# Reading the interface of a minibinder and an HxlR-type protein

The target is an HxlR-type helix-turn-helix domain protein from Actinomycetes. Its site spans helices, strands and a proline-containing loop, with many basic side chains among aromatic and acidic ones.

Target sequence: MVTMAGAGRDCSIANALGVVGERWSLLALREVLLGERRFDQIARNTGASRDILAARLRTLVERGVLAKVRYQEHPPRYEYVPTEAGRALRPILLGLMEWGDRYVTDGPGPTRWEHDCGAELHPEMVCGHCHAPVLPGTTTLVRLGQVR

Starting minibinder, 82 residues: DEVYEKDGYLVFEVDNELEINFYYDDDDDSLTMFVKDGVVYVKVNKKHIEKVKELIREYIEEDEFDDNDFIDLVWATLDIIR

Predicted complex (target, then binder):
Amino acid sequence: MVTMAGAGRDCSIANALGVVGERWSLLALREVLLGERRFDQIARNTGASRDILAARLRTLVERGVLAKVRYQEHPPRYEYVPTEAGRALRPILLGLMEWGDRYVTDGPGPTRWEHDCGAELHPEMVCGHCHAPVLPGTTTLVRLGQVR
Amino acid sequence: DEVYEKDGYLVFEVDNELEINFYYDDDDDSLTMFVKDGVVYVKVNKKHIEKVKELIREYIEEDEFDDNDFIDLVWATLDIIR
């Protein structure tokens, strides 16, 4: 049994935040997904302090979001790459970016993506079964996690 | 050697200013690694000292020891002690 002081409701969102919910964790992942593979570049691009970033990257590796890959033996040298679990977070980061652009950023968003359809990317969440958008009024709560 | 033992630490000097620390503690093993006044301090369980000392020598015989080297040394040391 895992006991968590002040744990609140049992939920997968809380579990996910236990992995990526610390300040800087998702931003470090963003940089690796953008192709940055080395510590100093990630630190520079995120602006995180070195101590904090080192802790976040260790957690992301230990929890299976990133992998450290040894690319040299003498001396050992490592780079970071995303795992399958890490890559699966990319659409979520793009959704967070869309939300941030719409509700937080004053003016045009600073990062823009083009989709293969030729238009600017605006990600939407769809039901995996029928591919219809997840809109207000289209879902019913079946079971709610209990408070611990 | 350029790496020596002091007060239970393996220590070596670096050419540049580093501002980074790393602490890991498990029930069986630990790693403490920090920089103070241009000196890197590394503390591991005694059973790992010889392997870690040799590992450190590989890093200090190369170019300037920087943040990437610090982190690489952390990962390589954790691979030894895990």

Every structure and binding outcome here comes from computation, with nothing measured. Each round mutates the working design, the best binder so far, and is compared with it. Mutations always refer to the binder.

## The target's loop and its basic neighbors

Problem: E58 and Y59, on binder helix 1, cover target H74, P75 and P76, while D69 on helix 2 pairs with target R77. What does E58R+Y59R+D69E do?

Solution: It is expected to hurt badly, and no reliable binding pose emerges. The added arginines may be repelled by this already basic surface.

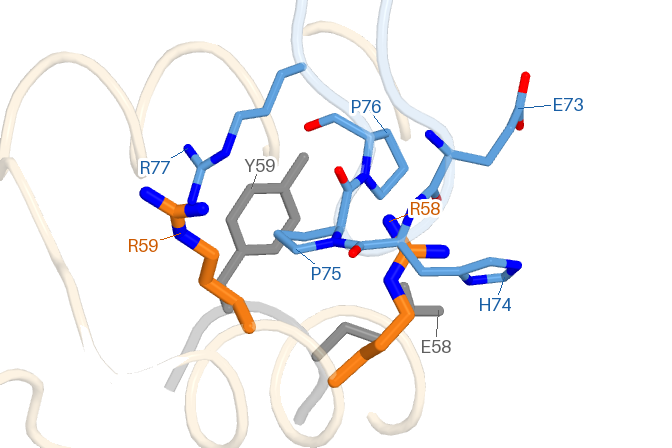
E58R+Y59R overlaid on the earlier pose beside target E73 through R77, with old side chains gray, new ones orange and target residues blue. Dashes in these pictures mark polar contacts in a single prediction; the text counts only contacts that most of the models share.

Problem: E58 hydrogen-bonds to target H74, D69 pairs with target R77, and D79 on helix 2 bridges target K68 and R70. What follows from E58Q+D69L+D79N?

Solution: Predicted stability is about unchanged, and the working design stays. Q58 keeps the hydrogen bond, L69 rests against target R77, and N79 hydrogen-bonds to target K68 and Y78. Neutral contacts can apparently stand in for these charges.

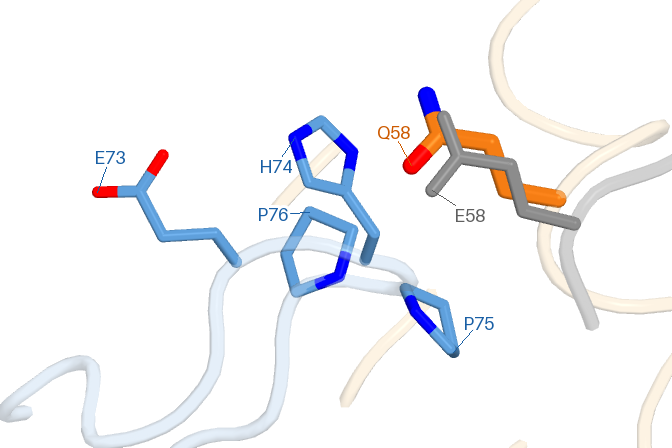
E58Q beside target E73, H74, P75 and P76.

Problem: E58 lies against target H74 and P75. On helix 2, I71 touches target F39, and A76 touches target P76 and Y78. How does E58M+I71M+A76F fare?

Solution: The set is predicted to destabilize the complex greatly. Each new side chain reaches more of the target, but binder D79 loses its salt bridge to target R70, which F76 now contacts. The bulky ring may displace its neighbors.

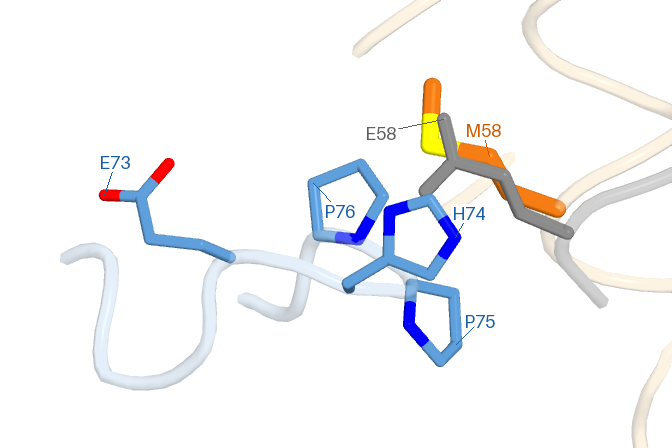
E58M with target E73, H74, P75 and P76.

Problem: E58 meets target H74, I71 meets target F39, and D79 pairs with target K68 and R70. What about E58S+I71L+D79E?

Solution: This round is expected to hurt. L71 and E79 keep their partners, but S58 misses target H74, and binder W75 loses its packing against target Y80. A shorter reach to the loop and altered helix packing could both contribute.

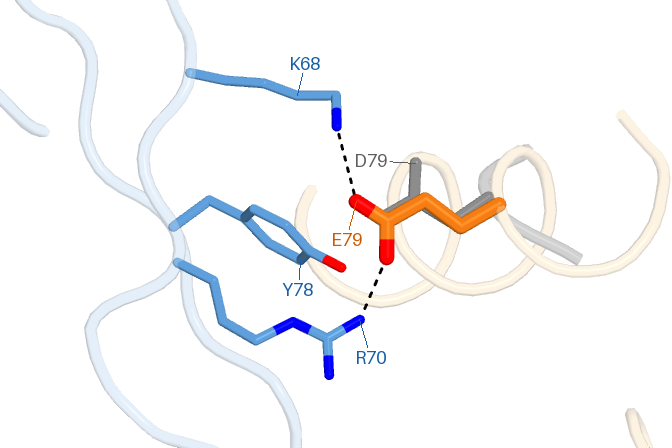
D79E among target K68, R70 and Y78.

## Helix 2 and the adjoining strand

Problem: Loop residue D27 has no lasting target contact, L55 on helix 1 touches target P76, and I71 touches target F39. Where does D27N+L55V+I71M lead?

Solution: It is predicted to stabilize the complex and becomes the working design. V55 lets go of the target, while M71 spans target F39 and A54. Flexible methionine may fill this hydrophobic patch better, though the mutations are not tested separately. The earlier setback with I71M thus probably reflects its companions.

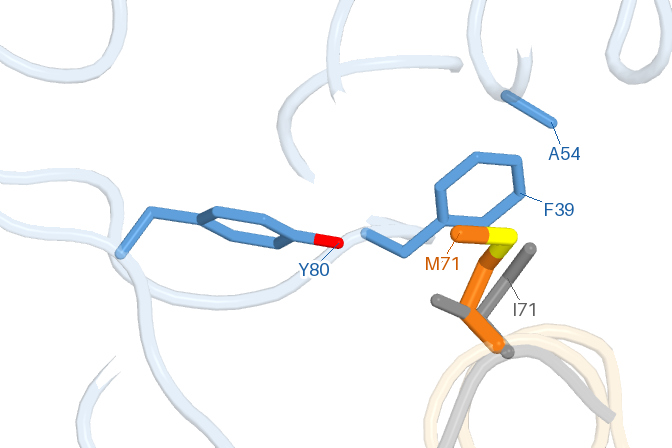
I71M near target F39, A54 and Y80.

Problem: Neither V3 in a loop nor L78 on helix 2 steadily touches the target, while terminal R82 pairs with target E62. What comes of V3I+L78Y+R82Q?

Solution: These mutations are expected to help and join the working design. I3 and Q82 make no lasting contact, but binder Y78 leans on target K68. On binder strand 3, Y23 gains a backbone hydrogen bond to target R58, and Y24 meets target E62. This broader contact may outweigh the lost salt bridge.

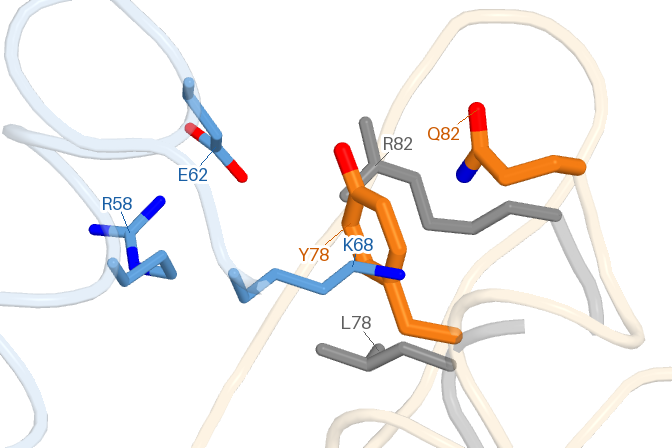
L78Y+R82Q with target R58, E62 and K68.

Problem: I20 on strand 3 touches target R50, and E58 bonds to target H74. W75 on helix 2 sits among target R58, V61, K68, Y78 and Y80. What does I20Y+E58T+W75V bring?

Solution: The complex is predicted to be strongly destabilized. Y20 keeps its partner, T58 loses the hydrogen bond, and V75 reaches only target K68 and Y78. Valine probably leaves much of the tryptophan's space empty, and it cannot hydrogen-bond to target Y80 as the indole does.

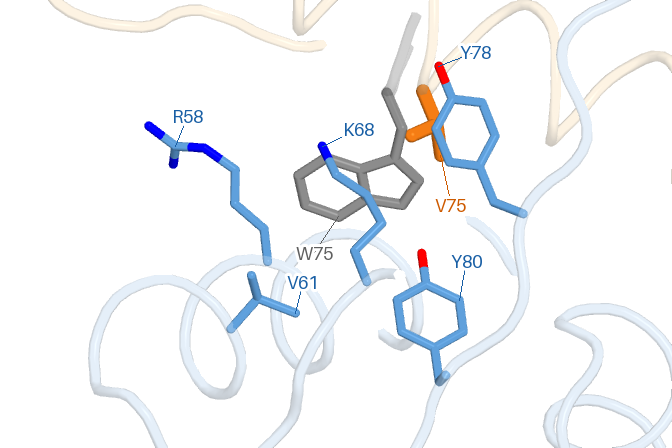
W75V among target R58, V61, K68, Y78 and Y80.

Problem: E13 on strand 2 has no steady target partner. On strand 3, N21 hydrogen-bonds to target D51, and Y23 to target R58. How does E13D+N21G+Y23R compare?

Solution: It is expected to hurt. G21 retains only the backbone bond, and neither D13 nor R23 holds the target. Glycine's flexibility may also loosen the strand.

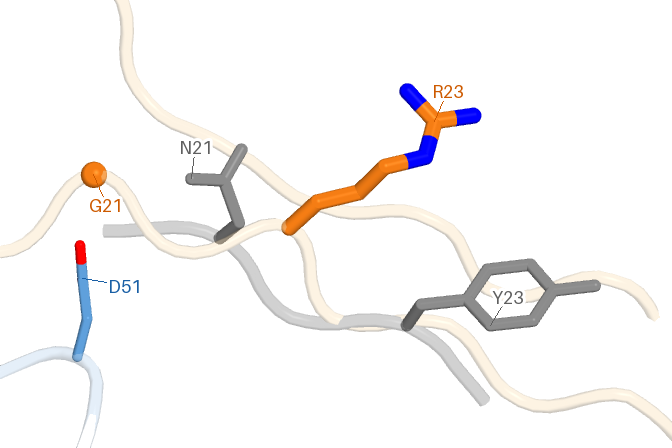
N21G+Y23R near target D51, with the old binder overlaid on the new pose.

## Polar contacts along the helices

Problem: Y59 hydrogen-bonds to the backbone of target P76. On helix 2, D67 pairs with target R50, and N68 bonds to the backbone of target F39 and D40. What happens with Y59F+D67E+N68L?

Solution: The combination is predicted to destabilize the complex severely. E67 keeps the salt bridge, while F59 and L68 stay in contact without their hydrogen bonds. Covering polar backbone groups while offering them no partner is a likely cost.

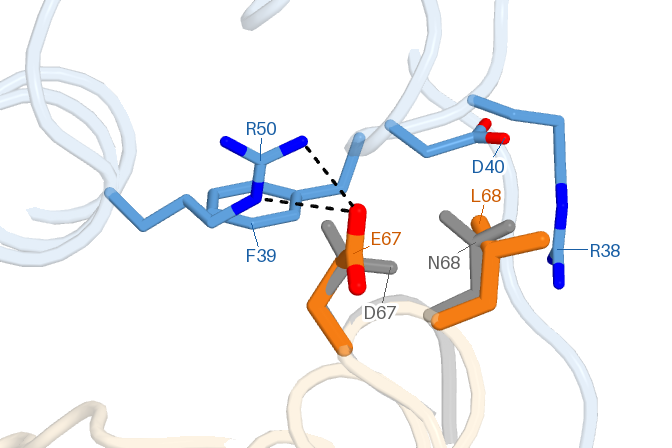
D67E+N68L beside target R38, F39, D40 and R50.

Problem: D67 and D69 pair with target R50 and R77, and W75 nestles by target V61 and Y80. What is the effect of D67W+D69Y+W75V?

Solution: This is expected to hurt greatly. The binder cannot be placed with confidence, so its contacts are unknown. Losing salt bridges along with the large indole plausibly removes too much support.

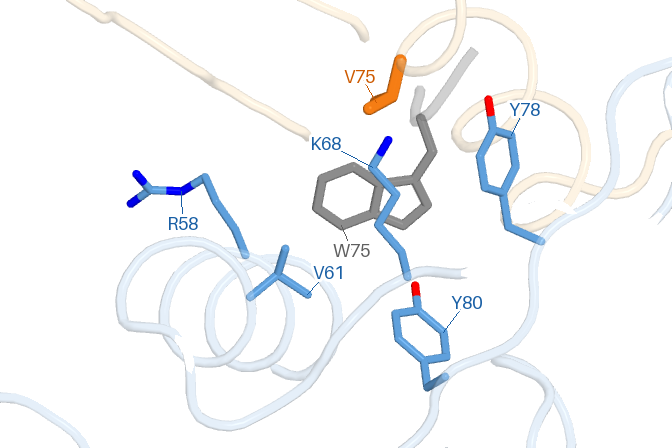
W75V overlaid on the earlier pose, with target R58, V61, K68, Y78 and Y80.

Problem: E58 and Y59 contact the target's loop, and D72 on helix 2 bridges target R38 and R77. How does the complex respond to E58H+Y59F+D72K?

Solution: A large destabilization is predicted, with no dependable pose. K72 would put a positive charge between the target's arginines, which makes repulsion a reasonable suspect.

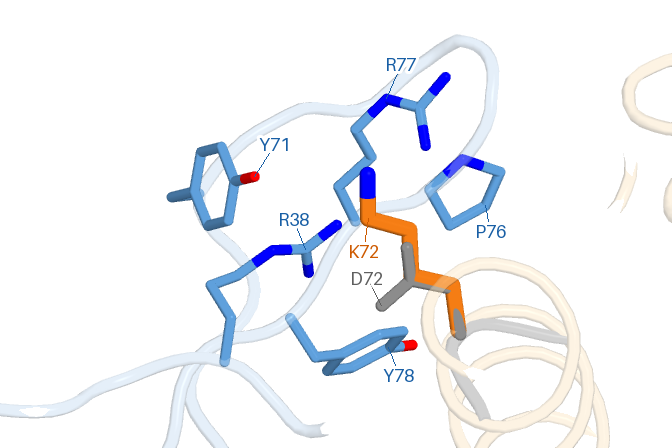
D72K overlaid on the earlier pose, with target R38, Y71, P76, R77 and Y78.

Problem: N21, E58 and D79 hydrogen-bond to target D51, H74 and Y78, respectively. What if all become nonpolar through N21M+E58I+D79M?

Solution: The round is expected to hurt a great deal, and the pose is uncertain. Unlike Q58 and N79 earlier, these side chains probably cannot preserve the polar links.

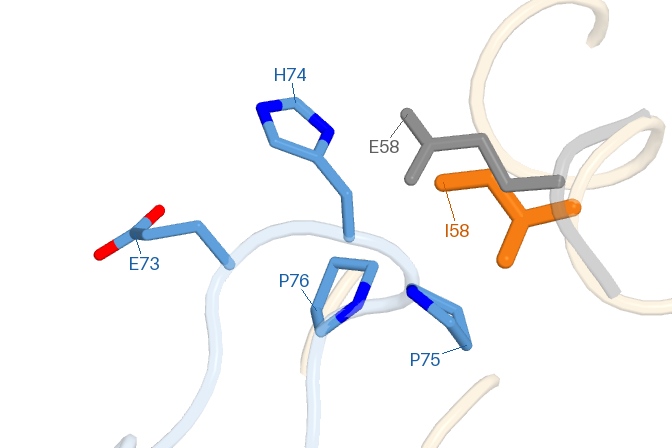
E58I overlaid on the earlier pose, with target E73 through P76.

## The middle of helix 2

Problem: V55 has no lasting target contact, M71 spans target F39 and A54, and binder Y78 touches target K68. What does restoring the starting residues with V55L+M71I+Y78L do?

Solution: The reversal is predicted to destabilize the complex. L55 regains target P76, but I71 loses target A54 and L78 only grazes target R58. Some of the earlier gain therefore seems to lie among these positions, plausibly in methionine's and tyrosine's reach.

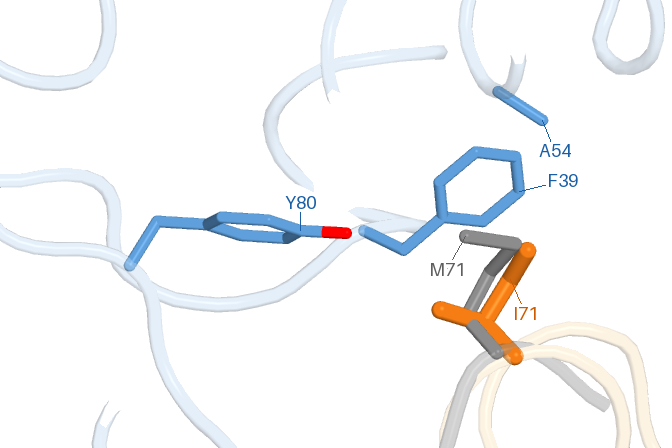
M71I near target F39, A54 and Y80.

Problem: Y24 touches target E62, D72 bridges target R38 and R77, and A76 meets target P76 and Y78. What should we expect from Y24D+D72N+A76L?

Solution: It is expected to hurt badly. D24 gains a salt bridge to target R58, but N72 loses those of the aspartate. L76 keeps its partners, while binder Y78 shifts from target K68 to R58. Lost charge pairing or added bulk could be responsible.

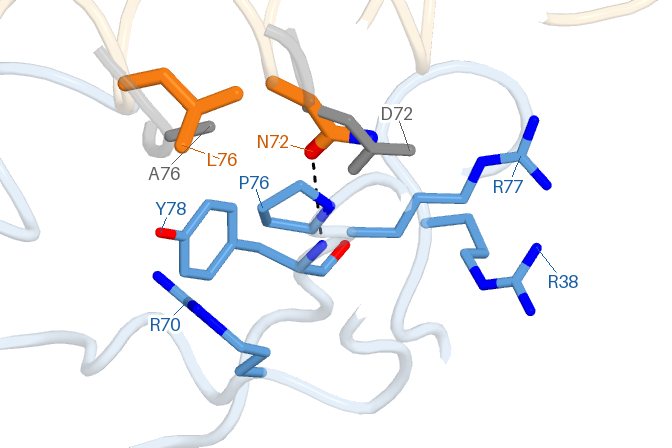
D72N+A76L with target R38, R70, P76, R77 and Y78.

Problem: Binder loop residue E62 contacts target P75 and R77, M71 covers target F39 and A54, and W75 reaches target R58, V61 and Y80, among others. How does E62D+M71Y+W75Q turn out?

Solution: These mutations are predicted to destabilize the complex sharply. D62 and Y71 retain their partners, but Q75 touches only target K68 and Y78. The resemblance to V75 suggests that the broad indole matters.

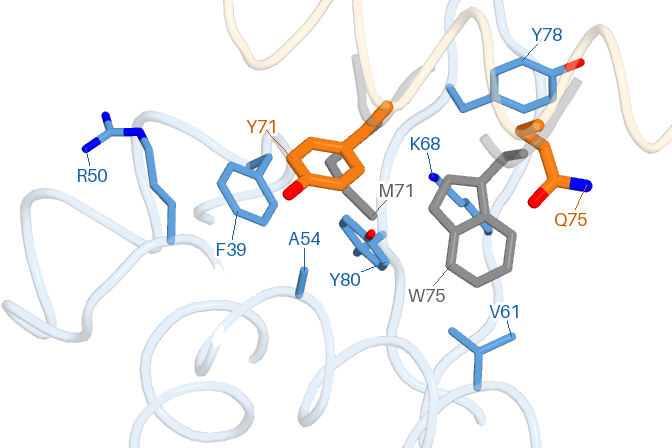
M71Y+W75Q among target F39, R50, A54, V61, K68, Y78 and Y80.

## The strand edge and the target's arginines

Problem: N21 and Y59 hydrogen-bond to target D51 and P76, and D69 pairs with target R77. What results from N21I+Y59F+D69R?

Solution: This set is expected to hurt severely. I21 and F59 lose those bonds, and R69 sits close to target R38 and R77. Repulsion, which the earlier neutral L69 avoids, may compound the loss.

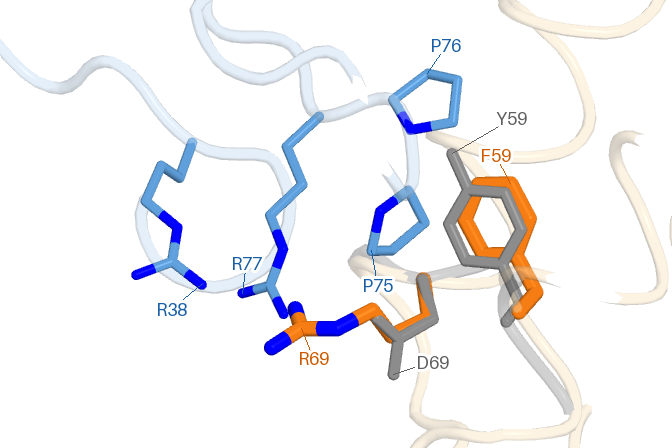
Y59F+D69R beside target R38, P75, P76 and R77.

Problem: Loop residue E19 has no steady target partner, D72 pairs with target R38 and R77, and A76 touches target P76 and Y78. What about E19Y+D72N+A76L?

Solution: Strong destabilization is predicted. Y19 merely brushes target D51, N72 lacks the salt bridges, and L76 keeps alanine's partners. Seeing this outcome again with a different third mutation points toward D72N+A76L, without separating the two.

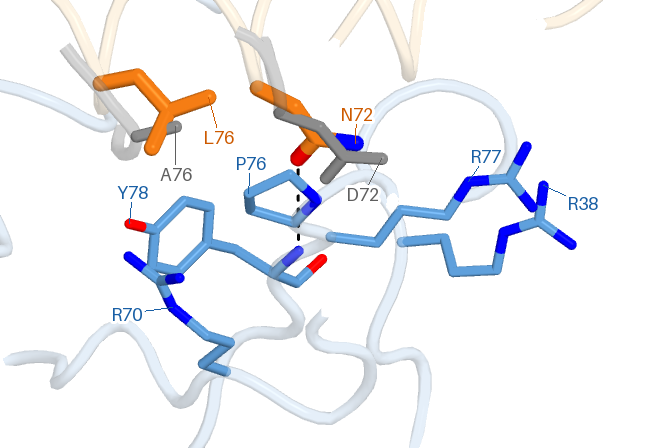
D72N+A76L near target R38, R70, P76, R77 and Y78.

Problem: I20 touches target R50, D67 forms a salt bridge with it, and binder Y78 rests on target K68. Where does I20E+D67I+Y78A take us?

Solution: It is expected to hurt. E20 and A78 make no lasting contact, I67 packs without the salt bridge, and binder N21 loses its bonds to target D51. A shifted strand may be part of the cost.

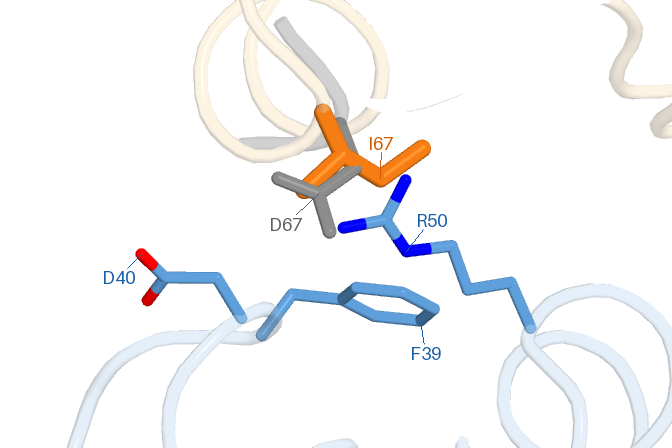
D67I beside target F39, D40 and R50.

Problem: N21 bonds to target D51, E58 to target H74, and D79 pairs with target K68 and R70. How does N21Q+E58K+D79N fare?

Solution: It is predicted to destabilize the complex greatly, leaving no trustworthy pose. Since D79N appears in an earlier neutral round, suspicion falls on the positive K58 or the longer Q21.

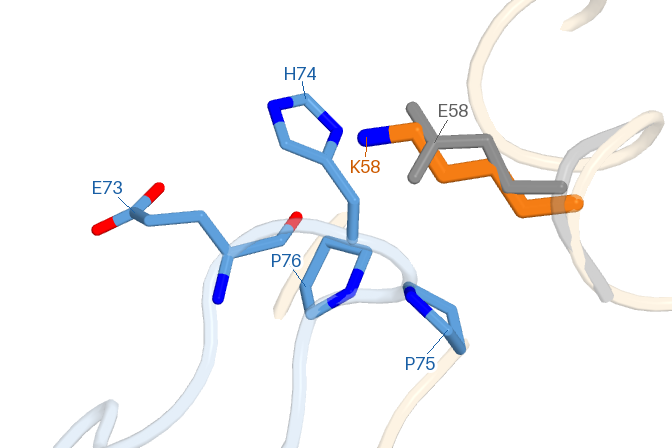
E58K overlaid on the earlier pose, with target E73 through P76.

## The whole interface

The best design combines D27N+L55V+I71M with V3I+L78Y+R82Q. Together they are predicted to stabilize the complex greatly relative to the start, and the interface is modelled with confidence.

Final sequence: DEIYEKDGYLVFEVDNELEINFYYDDNDDSLTMFVKDGVVYVKVNKKHIEKVKEVIREYIEEDEFDDNDFMDLVWATYDIIQ

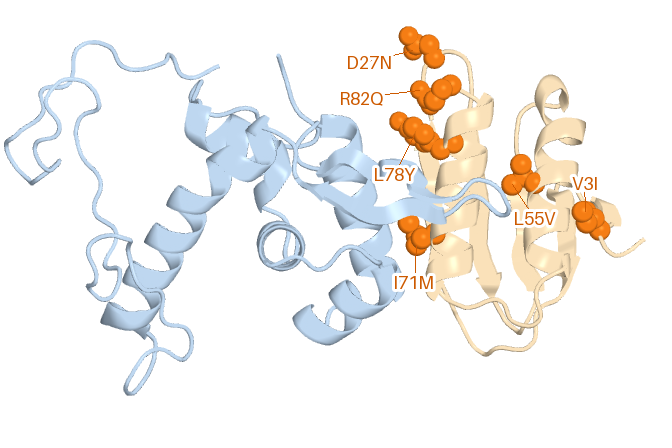
The final complex, with the target pale blue, the binder pale orange and side chains that differ from the start as orange spheres.

So what does this target want? The predictions favor a binder whose helix 2 carries most of the interface. Its broad W75 sits among target R58, V61, K68, Y78 and Y80, its acidic D72 lies between target R38 and R77, and its polar N68 bonds to the target backbone. They also favor a small A76, a flexible, hydrophobic M71 over target F39 and A54, and an aromatic binder Y78 against target K68.

At the flanks, the favored side chains make hydrogen bonds: N21 to target D51, E58 or Q58 to target H74, and Y59 to target P76. The charges of binder D69 and D79 appear negotiable when neutral contacts replace them.

Because the mutations come in groups, each preference is an inference. The predictions argue against positive charges at binder positions 58, 59, 69 and 72, a smaller side chain at 75, bulk at 76, and nonpolar replacements for the hydrogen-bonding residues.